The starting design is a 63-residue minibinder whose three helices sit against the strands and loops of its target, a YhcH/YjgK/YiaL family protein from Streptococcus.

Target sequence: MIFDAISQLSNYRYLHPRLAEAIDYILNNDLQSLPFGQSVIKDQELFLNYTNSVFEEKSSSTYEYHKEYADIHIILEGSEKIFYGDEKGNDIKPYDSDNDFALAQSQVIAELLLRPGYFIVFFPEEKHQPGGQVLKDEQVKKVVFKVRMTDDKETNENRKR

Starting binder sequence: MTPKQEKAADAYVDFYRAPEGAVSQKLLKLFEGIMAGNEELADEFYEVLGEDQARFEALQRQQ

This is the structural model for those sequences.
Amino acid sequence: MIFDAISQLSNYRYLHPRLAEAIDYILNNDLQSLPFGQSVIKDQELFLNYTNSVFEEKSSSTYEYHKEYADIHIILEGSEKIFYGDEKGNDIKPYDSDNDFALAQSQVIAELLLRPGYFIVFFPEEKHQPGGQVLKDEQVKKVVFKVRMTDDKETNENRKR
Amino acid sequence: MTPKQEKAADAYVDFYRAPEGAVSQKLLKLFEGIMAGNEELADEFYEVLGEDQARFEALQRQQ
Repeated sequence: MIFDAISQLSNYRYLHPRLAEAIDYILNNDLQSLPFGQSVIKDQELFLNYTNSVFEEKSSSTYEYHKEYADIHIILEGSEKIFYGDEKGNDIKPYDSDNDFALAQSQVIAELLLRPGYFIVFFPEEKHQPGGQVLKDEQVKKVVFKVRMTDDKETNENRKR
Repeated sequence: MTPKQEKAADAYVDFYRAPEGAVSQKLLKLFEGIMAGNEELADEFYEVLGEDQARFEALQRQQ
């Protein structure tokens, strides 16, 4: 998990080629000008979701995680409370490979306050619980980048030897 | 999972993923109850799901 200022984004470009592409997009584009909903940047390799939400106070031990995509969370307006969950948890809804999505029971490791000017990256397998209220009735404009960390083809895997 | 749990989970995930963070506390607790075996909560779950979806869609149209 990475939590840092947007001004530090370029320091993380070397972690993965597709993460570097997402970082470059963030640094060179006006995210506020995007339409709400999904915008495709590079096929299934890199896309984003732009939403306007009003969060509620939530109390839950239910966390989500992914196995193929990393998430980059950016708040454009408002604020969000996001919980980072313990890696040791029990699946409630088994991993769904079609949607790259699982739900698990876990425990809080960190309570993160996300505001404009900062970003969070959740890598595959990392449990997180987004959508927590900070200010009652606040409209929150949020972009979540989906960055594919795995390859579609088996050229990088030993299964076809 | 039972068929009712599977159907509720699919509907919950479809809404949760598309409008990330739009799930209310009430919907979350109904979902957790169904997955813990309290399938009698299913009717209320779908009613609250519809309410949450409508609220989220209204917020998007204010742009």

The first helix rests on target Lys93, Phe101 and Leu103, the second follows the target from Glu56 to Thr62, and the third meets target Thr51 to Val54. Every structure, gain, loss and tie described here is computed rather than measured.

## Candidate 1

Does F31Y+L59V weaken or strengthen association with the target?

Result: It greatly weakens predicted binding. Originally, binder Phe31 rests on target Leu103, and binder Leu59 lies against target Ser53 and Val54. The edits add a hydroxyl and shorten a hydrophobic side chain, but no reliable bound structure emerges to separate their effects.

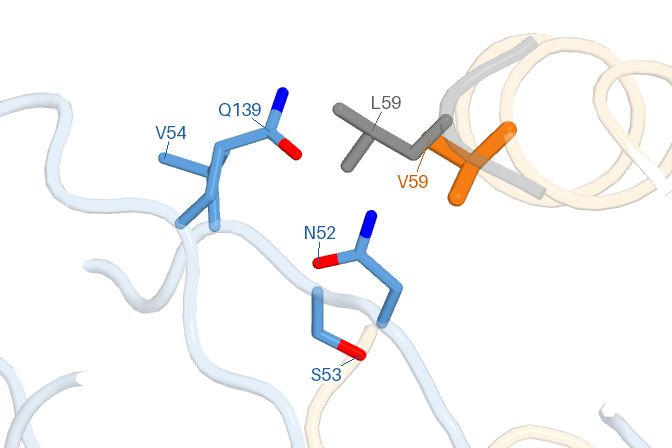
L59V near target Asn52, Ser53 and Val54, with the old side chain gray, the new one orange and target residues blue. The close-ups each come from a single predicted structure, whose polar contacts are dashed; a bond that most other predictions lack is treated as absent in the text.

## Candidate 2

If built, would Q62E beat the best design so far?

Result: Probably not; they are predicted to be about even. Like the glutamine it replaces, binder Glu62 hydrogen-bonds to target Gln139, which seems to accept either partner. The starting design stays.

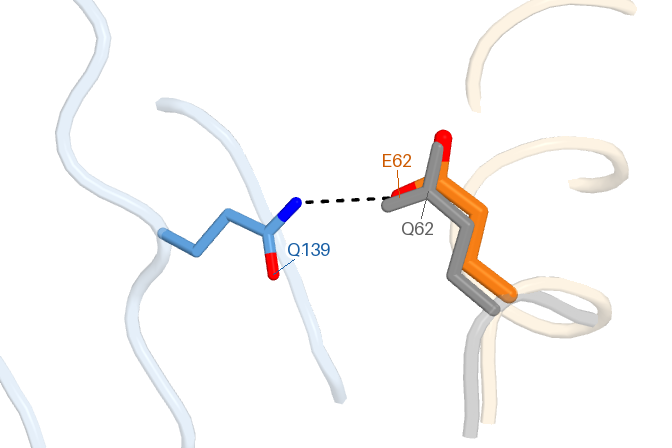
Q62E beside target Gln139.

## Candidate 3

Would Y12R be a step backward?

Result: Yes, predicted binding worsens sharply. Binder Tyr12 leans on target Leu103, whereas the arginine variant cannot be placed with confidence. A flexible, charged side chain probably suits this hydrophobic spot poorly.

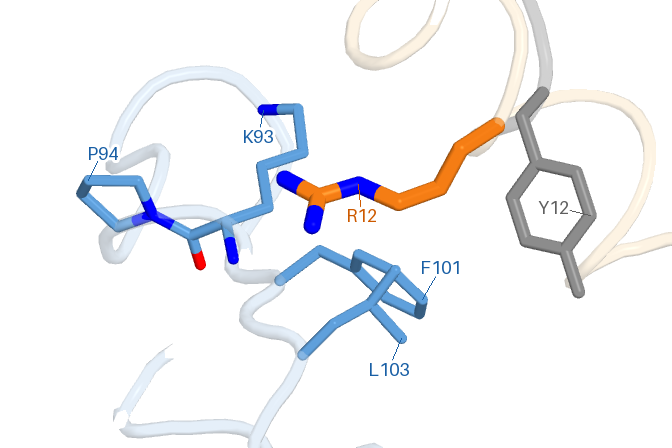
Y12R overlaid on the earlier pose, near target Lys93, Phe101 and Leu103.

## Candidate 4

Does L59V alone improve binding?

Result: No, it is predicted to be roughly neutral and is not kept. Binder Val59 loses leucine's contacts with target Ser53 and Val54 and its backbone hydrogen bond to target Asn52. New contacts, including binder Phe31 against target Ile92, may compensate. This implicates F31Y, alone or in combination, in the first candidate's loss.

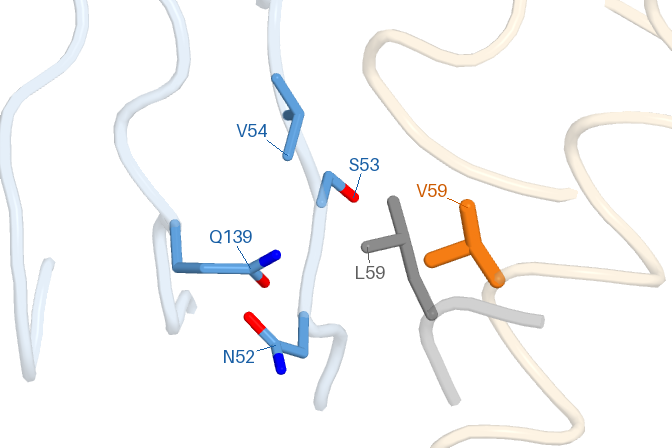
L59V beside target Asn52, Ser53 and Val54.

## Candidate 5

Is E32R+R55V bad news for binding?

Result: Yes, the prediction is very bad news. Binder Glu32 hydrogen-bonds to target Ser60 and Thr62, while binder Arg55 only grazes target Glu56. The variant has no dependable placement. Arginine cannot accept hydrogen bonds as glutamate does, though either edit could be responsible.

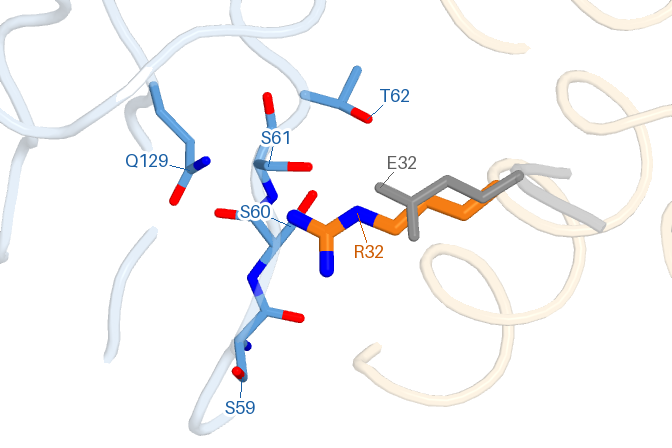
E32R overlaid on the earlier pose, near target Ser60, Thr62 and Gln129.

## Candidate 6

What is the verdict on E20P+E32D?

Result: Detrimental to predicted binding, with the bound arrangement left uncertain. Proline cannot make binder Glu20's salt bridge to target Lys142, and the shorter binder Asp32 may struggle to reach target Ser60 and Thr62. Either change could matter.

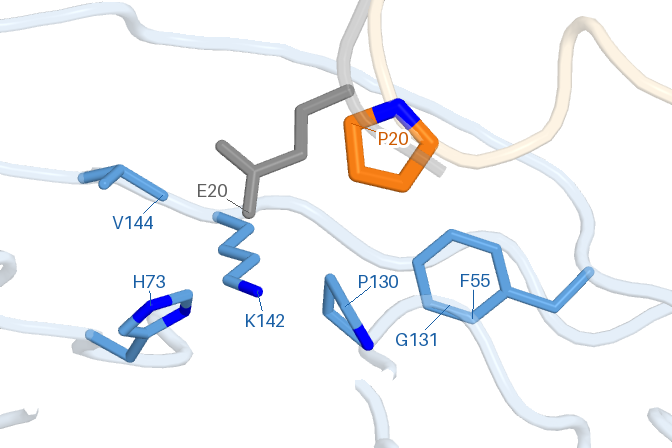
E20P near target Pro130, Lys142 and Val144.

## Candidate 7

Does Y16N weaken or strengthen the association?

Result: It weakens the modelled association. Binder Tyr16 hydrogen-bonds to target Glu64 and lies against both it and target Phe101. Asparagine keeps the Phe101 contact and reaches target Leu103 and Arg161, but loses Glu64. The new contacts apparently cannot replace the large aromatic side chain.

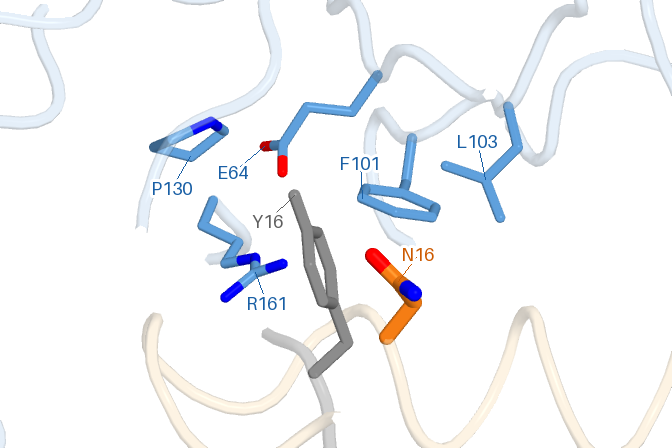
Y16N among target Glu64, Phe101, Leu103 and Arg161.

## Candidate 8

Would a binder built with Q25D beat the best design so far?

Result: Probably not; it is expected to fall far short. Binder Gln25 touches target Lys58 and hydrogen-bonds to the backbone of target Ser59. The variant finds no convincing fit, perhaps because aspartate is shorter, lacks an amide donor and brings negative charge near target Glu56 and Glu57.

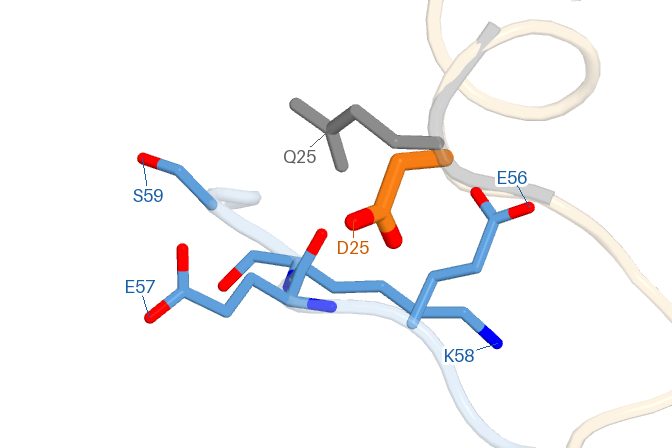
Q25D overlaid on the earlier pose, beside target Glu56 through Ser59.

## Candidate 9

Would V23F+E32R set this binder back?

Result: Yes, computed binding worsens greatly, and no clear pose emerges. Binder Val23 bonds through its backbone to target Lys58, where phenylalanine might crowd the loop. Binder Glu32's bonds to target Ser60 and Thr62 are again at stake, but neither edit is isolated.

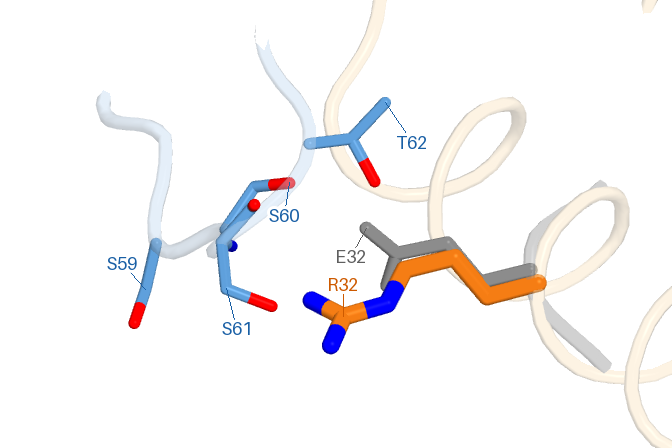
E32R overlaid on the earlier pose, beside target Ser59 through Thr62.

## Candidate 10

Does S24N improve binding?

Result: No, it makes predicted binding much worse. Binder Ser24 only brushes target Glu56 and Lys58, and the variant's placement is uncertain. These contacts do not explain the loss.

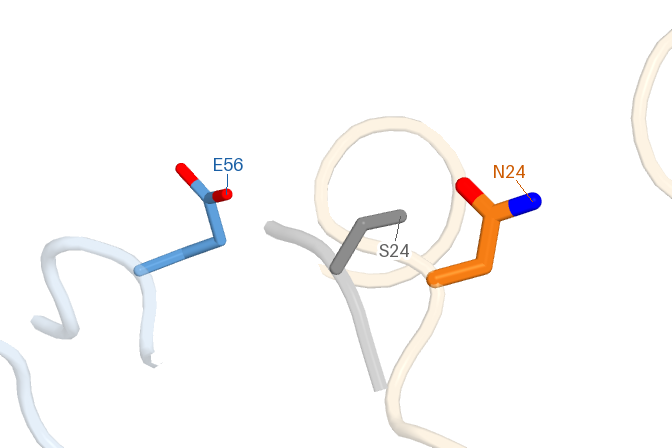
S24N near target Glu56.

## Candidate 11

Does F45A spell bad news for binding?

Result: Yes, a large loss is predicted, with no trustworthy pose. Binder Phe45 has no lasting target contact, so the interface offers no explanation. Its ring may instead support the binder's own fold.

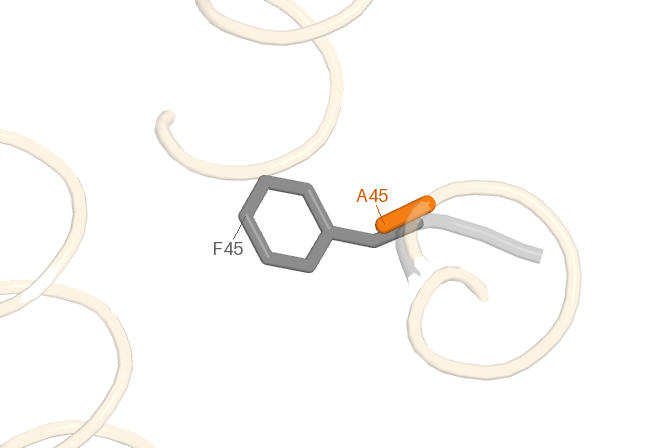
F45A overlaid on the earlier pose, with no target residue close enough to draw.

## Candidate 12

What is the verdict on V13A?

Result: Highly beneficial to predicted binding, making this the best design so far. Binder Ala13 keeps valine's contacts with target Lys93 and Phe101. Elsewhere, binder Gly21 gains a backbone hydrogen bond to target Lys58 and binder Gln60 meets target Phe36, while binder Glu20 loses its salt bridge. The smaller side chain may let the binder settle more comfortably. V13A is carried forward.

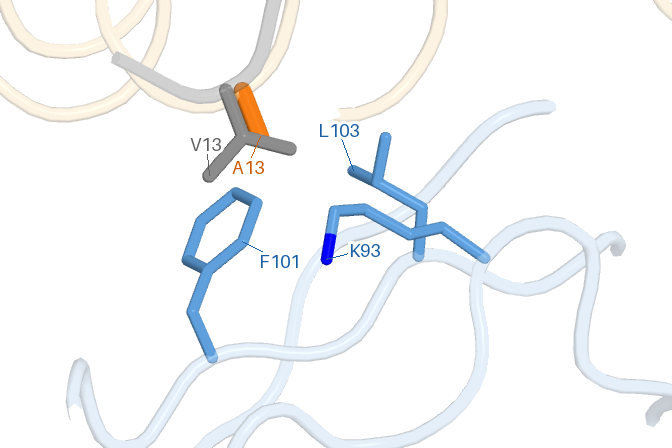
V13A beside target Lys93, Phe101 and Leu103.

## Candidate 13

Does adding R17M+R55K weaken or strengthen the association?

Result: It is predicted to weaken it greatly. Binder Met17 still lies against target Asn99 and Phe101 but lacks arginine's hydrogen bond to Asn99. Binder Lys55 gains a salt bridge to target Glu56, while binder Ala13 loses touch with target Lys93. The loss cannot be assigned to either edit.

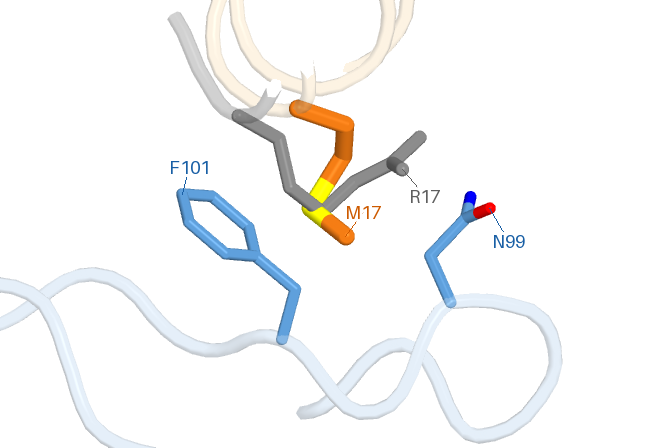
R17M beside target Asn99 and Phe101.

## Candidate 14

If built, would the D10S+E32D variant beat the best design so far?

Result: Probably not; its predicted binding falls far short, and its position is unresolved. Serine cannot preserve binder Asp10's salt bridge to target Lys93, and shortening binder Glu32 may strain its bonds to target Ser60 and Thr62. Both could contribute.

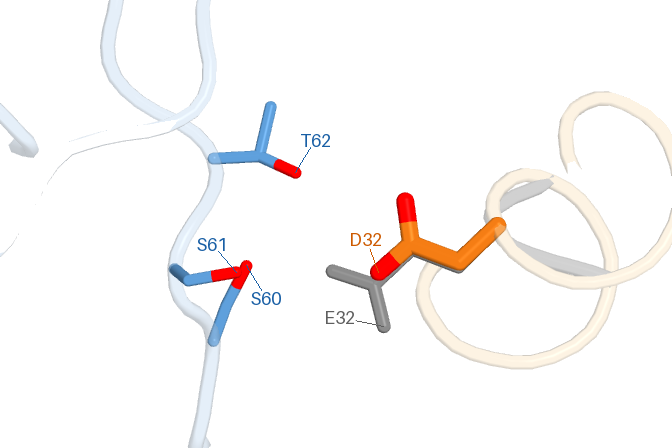
E32D overlaid on the earlier pose, near target Ser60, Ser61 and Thr62.

## Candidate 15

Would R17M+P19S be a step backward?

Result: No, it is a large predicted step forward, and both edits are kept. Binder Met17 gives up arginine's hydrogen bond to target Asn99 but stays against that residue and target Phe101. Target Asn49 now hydrogen-bonds to binder Glu20 and the backbones of binder Met17 and Ala18. Binder Glu20 also escapes the like charges of target Glu64 and Asp71.

Binder Ser19, like proline before it, only skims target Thr51 and Ser53. Removing proline may free the helix end to rearrange, but neither edit is tested alone, and R17M fares very differently alongside R55K.

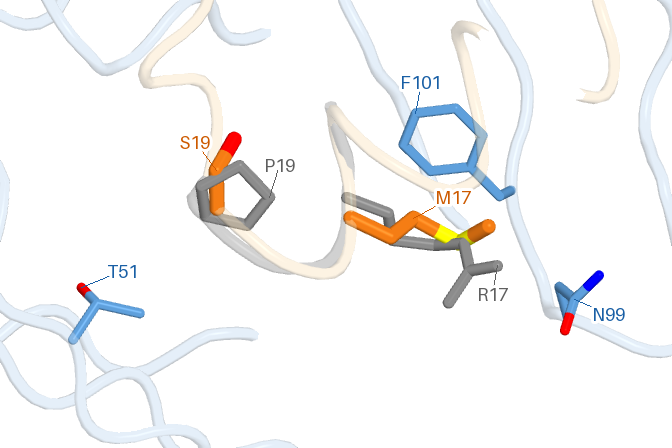
R17M+P19S near target Thr51, Asn99 and Phe101.

## Candidate 16

Does adding S24A+F56W improve binding?

Result: No, modelled binding becomes much worse. Binder Ser24 lightly touches target Glu56 and Lys58, and binder Phe56 rests on target Thr51; neither replacement holds a steady contact. The backbone bonds to target Asn49 and Lys142 also vanish, suggesting that one or both edits shift the binder.

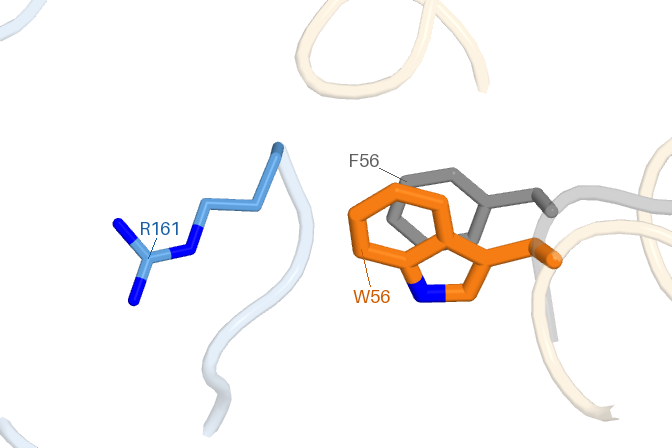
F56W near target Arg161, with the old binder overlaid on the new pose.

## What the target wants

The best design overall carries V13A+R17M+P19S and is predicted to bind far better than the start, with a confidently modelled interface.

Final binder sequence: MTPKQEKAADAYADFYMASEGAVSQKLLKLFEGIMAGNEELADEFYEVLGEDQARFEALQRQQ

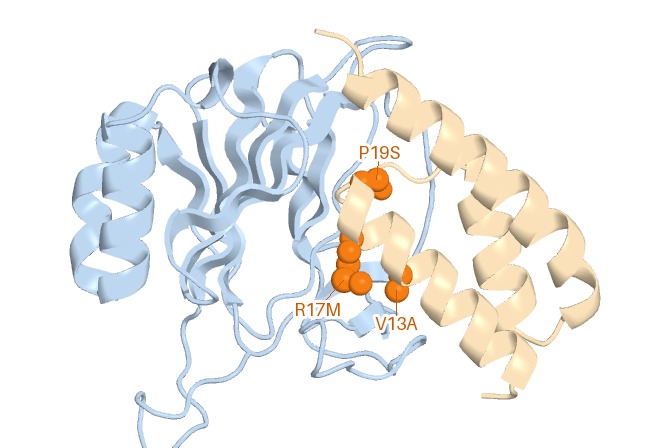
The final complex, with the target pale blue, the binder pale orange and side chains changed from the start as orange spheres.

Against the target's Phe101 and Leu103 patch, the predictions favor aromatic binder Tyr12 and Tyr16 around a small Ala13. They favor binder Met17 and Ser19 as a pair, with the nearby backbone bonded to target Asn49. Along target Lys58 to Thr62, they favor long hydrogen-bonding side chains at binder Gln25 and probably Glu32, although the latter changes only alongside other edits. The same caution applies to keeping the binder's acidic Asp10 and hydrophobic Phe31 and Phe56.

The binder tolerates L59V or Q62E without predicted gain. The predictions argue against arginine at binder position 12, asparagine at 16 and aspartate at 25. They also favor leaving binder Ser24 and Phe45 alone, despite how little contact these make with the target.